Mutational analysis of an antibody Fv designed against a Poribacteria diphosphokinase

The target was 2-amino-4-hydroxy-6-hydroxymethyldihydropteridine diphosphokinase, an enzyme of folate biosynthesis, from a Poribacteria bacterium. Its site comprised one face of a helix and the neighbouring strands and loops, where aromatic side chains lay among charged ones.

Target sequence: MVRPNQEPVYIGLGSNVGDRQLHIDHALDLLAEIVTIRMISSIYETDPVGYKMQAPFLNGVVEIRTMISPHDLFRKLQEIEIEVGRQPRFRWGPREIDLDILIYGDRIIDTPNLTIPHPEIHQRGFVLIPLCEIAANIIHPVLQKEIQYFRCSEPMQIKRVG

Starting design: VH: QVQLVQSGAEVKKPGSSVKVSCKASGYDFLLSYIHWVRQAPGQGLEWMGEIDPLDGGTDYNQRFKGRVTITADESTSTAYMELSSLRSEDTAVYYCARSPKQPRQPIDIWGQGTLVTVSS VL: DIVMTQTPLSLSVTPGQPASISCRSSQSLLDSKGYNLLHWYLQKPGQSPQLLIYEASNRASGVPDRFSGSGSGTDFTLKISRVEAEDVGVYYCMQDLQPPATFGQGTKLEIK

All structures and effects on binding described here were computed, and none was measured. Numbering runs sequentially along each chain. Antibody residues are marked heavy or light, and unmarked ones belong to the target. Each candidate was built on and compared with the working design, the best obtained up to that point.

The first candidate, heavy Pro100 to Asp with light Tyr35 to Leu, was predicted to weaken binding. The tyrosine, in CDR-L1, had hydrogen-bonded to target Glu120 and Arg124, whereas leucine, lacking a hydroxyl, only rested against Arg124. The aspartate gained a hydrogen bond to Asn113, but heavy Arg98 lost its packing against Pro112. Either mutation could have been responsible, and neither was kept.

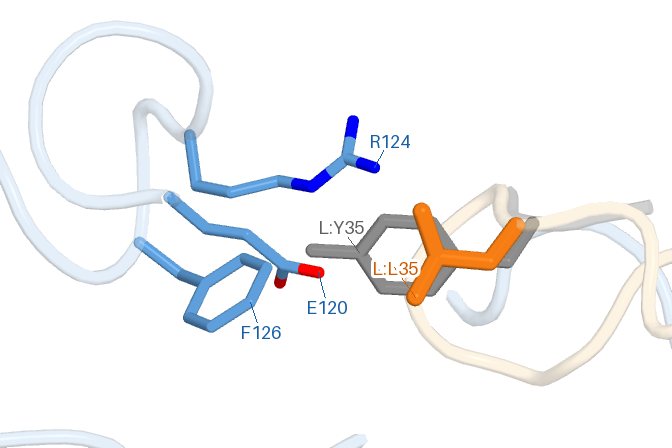
Light Tyr35 to Leu is shown with the old side chain gray, the new one orange, and target Glu120, Arg124 and Phe126 blue. In every panel, a dashed line is a polar contact in that particular model; a bond that most other predictions lack is treated as absent in the text.

Heavy Gly57 to Ile with light Asp31 to Gln was predicted to be neutral. The larger side chains turned glancing contacts with Pro88 and Trp92, respectively, into packing, and salt bridges to Arg86 appeared elsewhere. Why these gains brought no advantage was unclear, and the starting design stood.

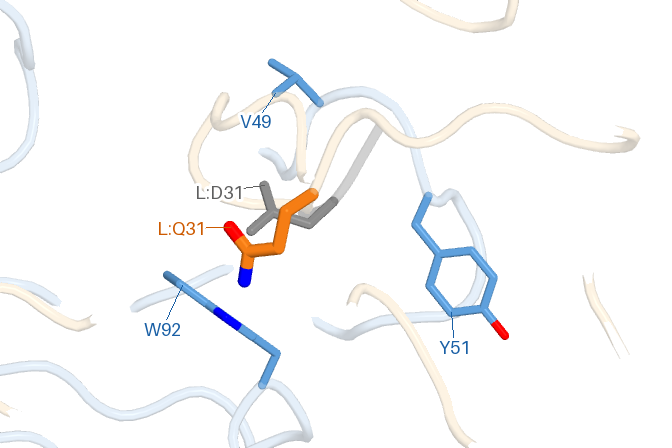
Light Asp31 to Gln is shown with target Val49, Tyr51 and Trp92.

Combining heavy Asp28 to Ile, heavy Lys101 to Val, heavy Arg104 to Leu and light Asp96 to Trp was expected to reduce affinity sharply. Four charged residues became hydrophobic, including the aspartates that had formed salt bridges with Arg75 and Arg91. The complex could not be modelled reliably, so lost charge pairing was only a possible explanation. The candidate was discarded.

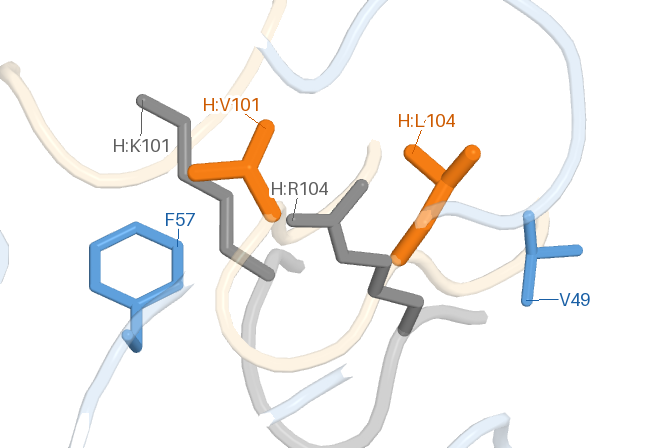
Heavy Arg104 to Leu and heavy Lys101 to Val are shown with target Val49 and Phe57, the old binder laid onto the new pose.

Heavy Asp55 to Ser with light Lys33 to Arg was predicted to strengthen binding, and became the working design. Serine preserved the contact with Ile82, while arginine, like lysine, lay against Phe57 and Phe126 and paired with Asp98. Light Tyr35 also gained contact with Phe126. The flat guanidinium group may have suited these aromatic and acidic surroundings, although the largely unchanged contacts did not single out either mutation.

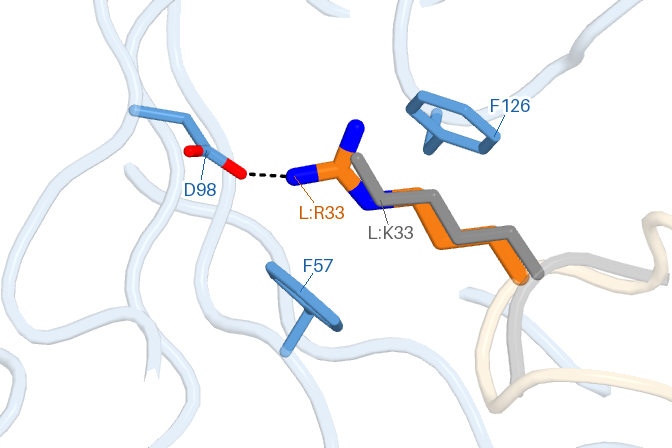
Light Lys33 to Arg is shown with target Phe57, Asp98 and Phe126.

A candidate carrying heavy Ile34 to Met, heavy Pro103 to His, light Ser32 to Ala and light Tyr35 to Arg was expected to enhance affinity, and all four mutations were carried forward. In CDR-H3, proline had packed against Thr115 and Pro119; histidine retained Pro119 and added packing and a hydrogen bond with His118. This was a plausible source of the gain, as was a new hydrogen bond from light Arg33 to Asn59. By contrast, methionine made no lasting target contact, alanine gave up hydrogen bonds to Val49 and Gln54, and light Arg35 replaced aromatic packing with a like charge near Arg124.

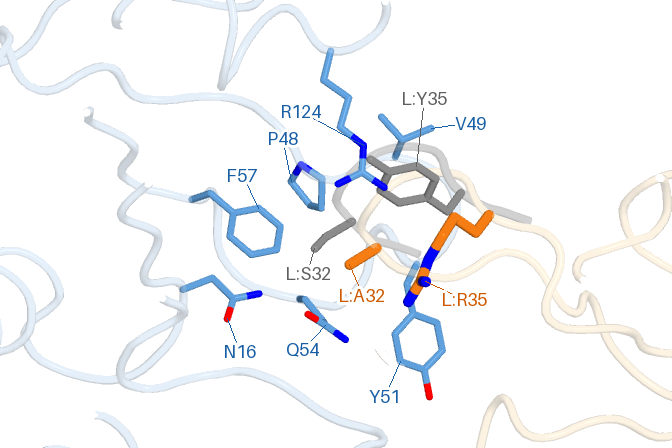
Light Ser32 to Ala and light Tyr35 to Arg are shown with target Val49, Gln54, Phe57 and Arg124.

Heavy Ser99 to Thr with the reversion of light Ala32 to Ser was expected to leave affinity about the same. Threonine packed more closely against Arg91, and serine exchanged contact with Phe57 for its former hydrogen bonds. Losses around Asn113 may have offset these gains, and the working design was unchanged.

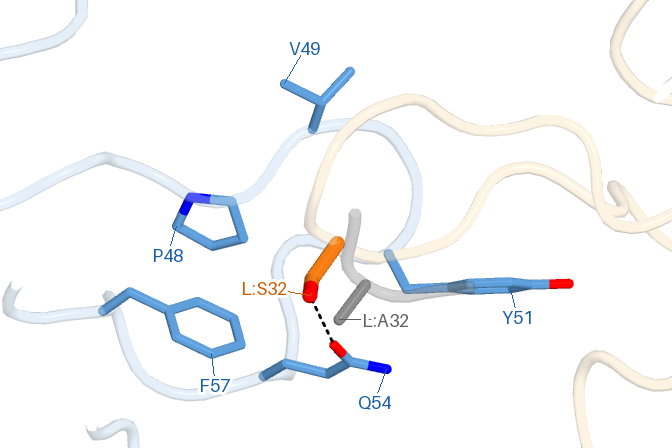
Light Ala32 to Ser is shown with target Val49, Gln54 and Phe57.

Light Leu30 to Gly and light Ala32 to Trp were together predicted to be deleterious, and were dropped. Light position 30 had no persistent target contact before or after. Tryptophan reached Phe126 as well as Phe57, but light Arg33 lost Phe57 and Asn59, suggesting that the bulky ring displaced its neighbour. Glycine may also have loosened the loop.

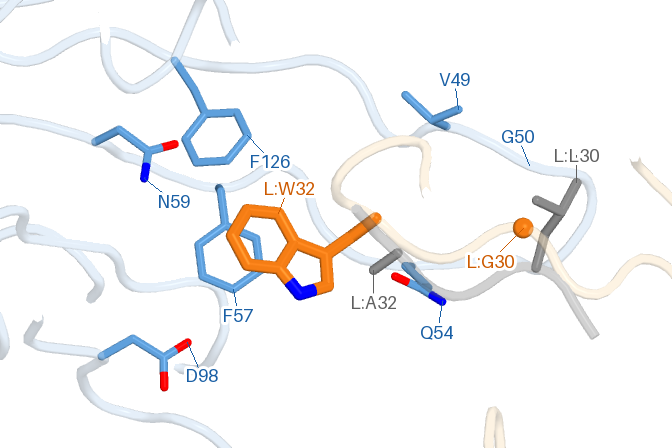
Light Ala32 to Trp and light Leu30 to Gly are shown with target Phe57, Asn59, Asp98 and Phe126.

Four heavy-chain mutations, Leu31 to Ile, Leu54 to Trp, Asp59 to Thr and Arg98 to Thr, were predicted to weaken binding greatly. Isoleucine lost contact with Arg75 and a backbone hydrogen bond to Asn113, while removing the arginine ended its hydrogen bond and packing with Pro112. Tryptophan reached no new partners. The losses apparently outweighed additions such as heavy Thr59 against Trp92, and nothing was retained.

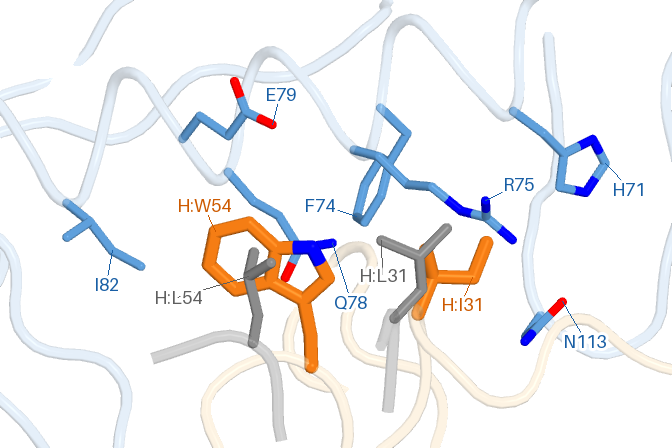
Heavy Leu31 to Ile and heavy Leu54 to Trp are shown with target Phe74, Arg75, Gln78, Ile82 and Asn113.

The combination of heavy Ser99 to Ala, heavy His103 to Asn, heavy Gln105 to Asn and light Ala32 to Asp was predicted to be harmless but no better, and was not adopted. Heavy Asn103 stayed against His118 but hydrogen-bonded to Glu120 and Arg124 instead, suggesting that another polar residue could serve there. Heavy Asn105 and light Asp32 added backbone hydrogen bonds to Arg91 and Val49, respectively, while heavy position 99 still only grazed Arg91.

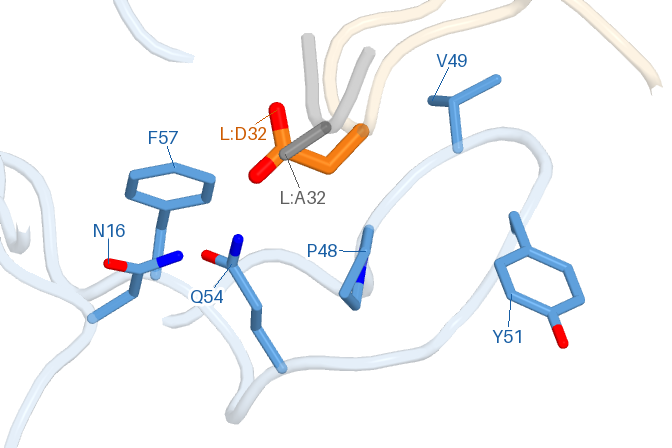
Light Ala32 to Asp is shown with target Val49, Gln54 and Phe57.

Heavy Leu31 to Phe with heavy Gln102 to Ile was predicted to be beneficial, and both entered the working design. Phenylalanine, in CDR-H1, kept the packing against Phe74, Arg75 and Asn113 and extended it to His71 and Leu114. Isoleucine retained Phe74 and Leu114. Hydrogen bonds to Asn113 and Thr115 were given up, so fuller nonpolar coverage of this shared patch probably mattered more, although the two contributions could not be separated.

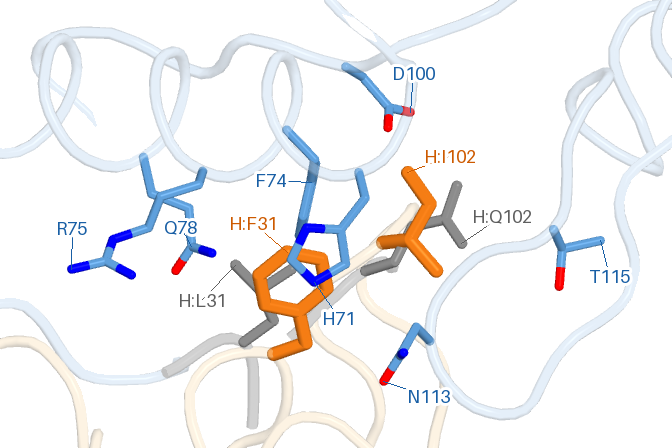
Heavy Leu31 to Phe and heavy Gln102 to Ile are shown with target His71, Phe74, Arg75, Asn113 and Thr115.

Changing heavy Phe31 to Tyr and light Asp31 to Thr was expected to reduce affinity, and the pair was rejected. Tyrosine formed hydrogen bonds with His71 and the Arg75 backbone but lost Leu114, while threonine settled against Gln54. Heavy Arg98 also lost its packing with Pro112, and heavy His103 a backbone hydrogen bond to Asp100. Accommodating the tyrosine hydroxyl may have disturbed the surrounding fit.

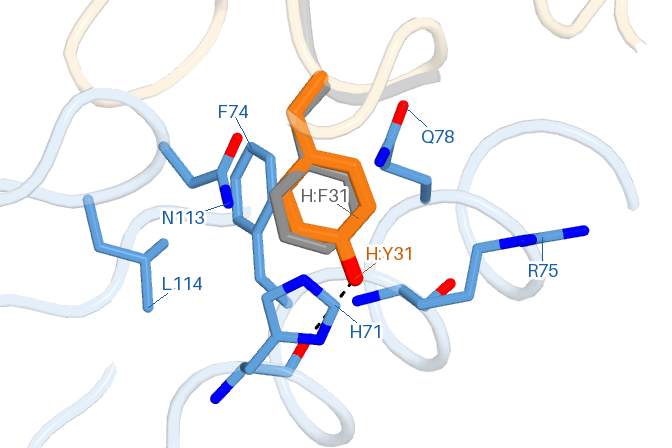
Heavy Phe31 to Tyr is shown with target His71, Phe74, Arg75 and Leu114.

Reverting heavy Phe31 to Leu and heavy His103 to Pro was predicted to be very harmful, so the working design stood. Leucine no longer reached Leu114. Histidine had by now been hydrogen-bonding to Asp100 and Thr115 and packing against His118 and Pro119, whereas proline kept only Pro119. Proline cannot donate a hydrogen bond from either backbone or side chain, which probably explained part of the decline.

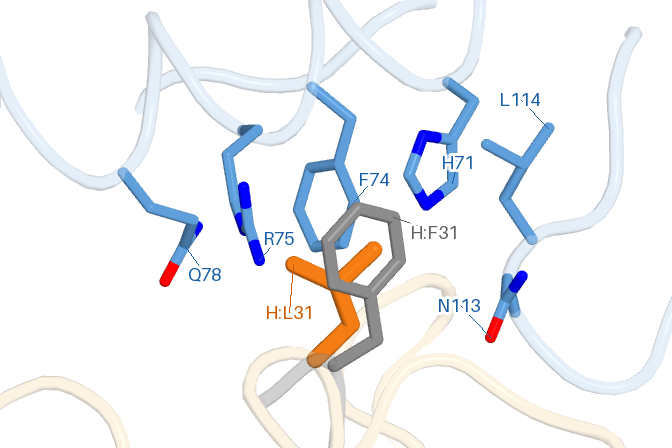
Heavy Phe31 to Leu is shown with target His71, Phe74, Asn113 and Leu114.

Heavy Arg98 to Glu with light Leu97 to Val was predicted to weaken binding, and was set aside. Glutamate could not replace arginine as a donor to the Pro112 backbone and, like threonine earlier, made no stable target contact. Valine lost a backbone hydrogen bond to Trp92, so both mutations may have contributed.

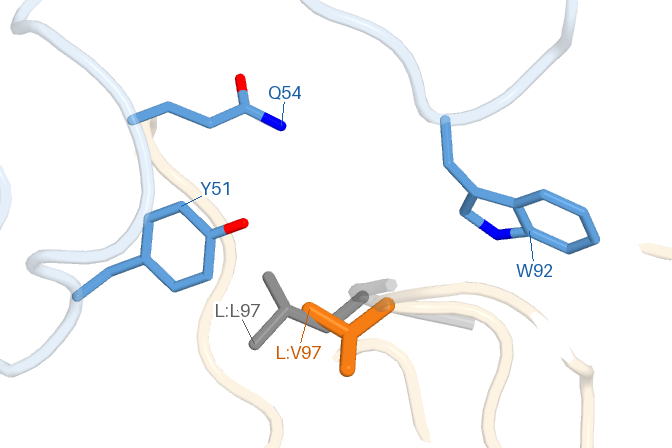
Light Leu97 to Val is shown with target Tyr51, Gln54 and Trp92.

Together, heavy Leu54 to Gln, heavy Lys101 to Tyr, heavy Ile102 to Trp and light Leu30 to His were expected to reduce affinity severely, and were not kept. The heavy residues had covered Phe74, Gln78, Ile82 and Leu114, and the light leucine had touched Tyr51. Two large rings may have crowded Phe74, but no dependable model of the complex emerged to show this.

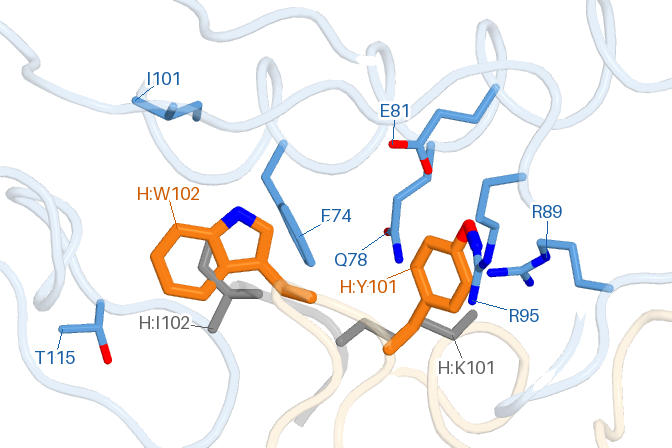
Heavy Ile102 to Trp and heavy Lys101 to Tyr are shown with target Phe74, Gln78 and Thr115.

The best design overall was the tenth candidate, which had a confidently modelled interface and was predicted to bind far more strongly than the start. It had acquired heavy Phe31, Met34, Ser55, Ile102 and His103, and light Ala32, Arg33 and Arg35.

Final design: VH: QVQLVQSGAEVKKPGSSVKVSCKASGYDFLFSYMHWVRQAPGQGLEWMGEIDPLSGGTDYNQRFKGRVTITADESTSTAYMELSSLRSEDTAVYYCARSPKIHRQPIDIWGQGTLVTVSS VL: DIVMTQTPLSLSVTPGQPASISCRSSQSLLDARGRNLLHWYLQKPGQSPQLLIYEASNRASGVPDRFSGSGSGTDFTLKISRVEAEDVGVYYCMQDLQPPATFGQGTKLEIK

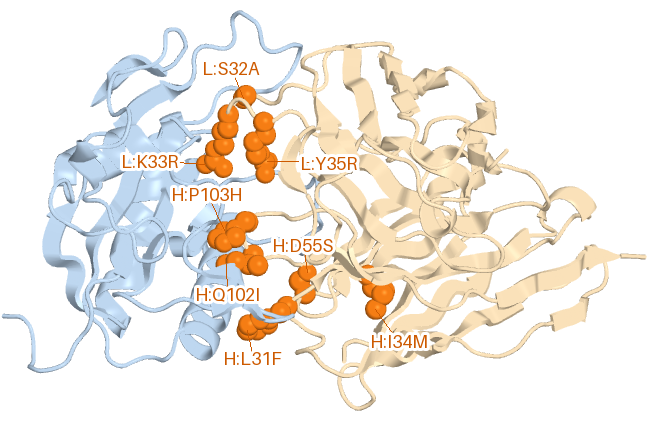
The whole final complex is shown with the target pale blue, the binder pale orange, and side chains that differ from the start as orange spheres.

The predictions favored nonpolar coverage of target Phe74 and Leu114, supplied by phenylalanine at heavy 31 and isoleucine at heavy 102. They also favored a hydrogen-bonding residue near His118, either histidine or asparagine at heavy 103, along with arginine at heavy 98 for the Pro112 backbone. Arginine at light 33 suited Asp98 and the nearby phenylalanines, with a small neighbour such as alanine, serine or aspartate at light 32. Heavy Leu54 against the helix and light Asp96 paired with Arg91 were retained from the start.

Because mutations always came in groups, the features to avoid were inferred rather than isolated. The predictions disfavored candidates with proline at heavy 103, tyrosine or isoleucine at heavy 31, tryptophan at light 32 or heavy 102, a replacement for heavy Arg98, or several interface charges exchanged for hydrophobic groups at once.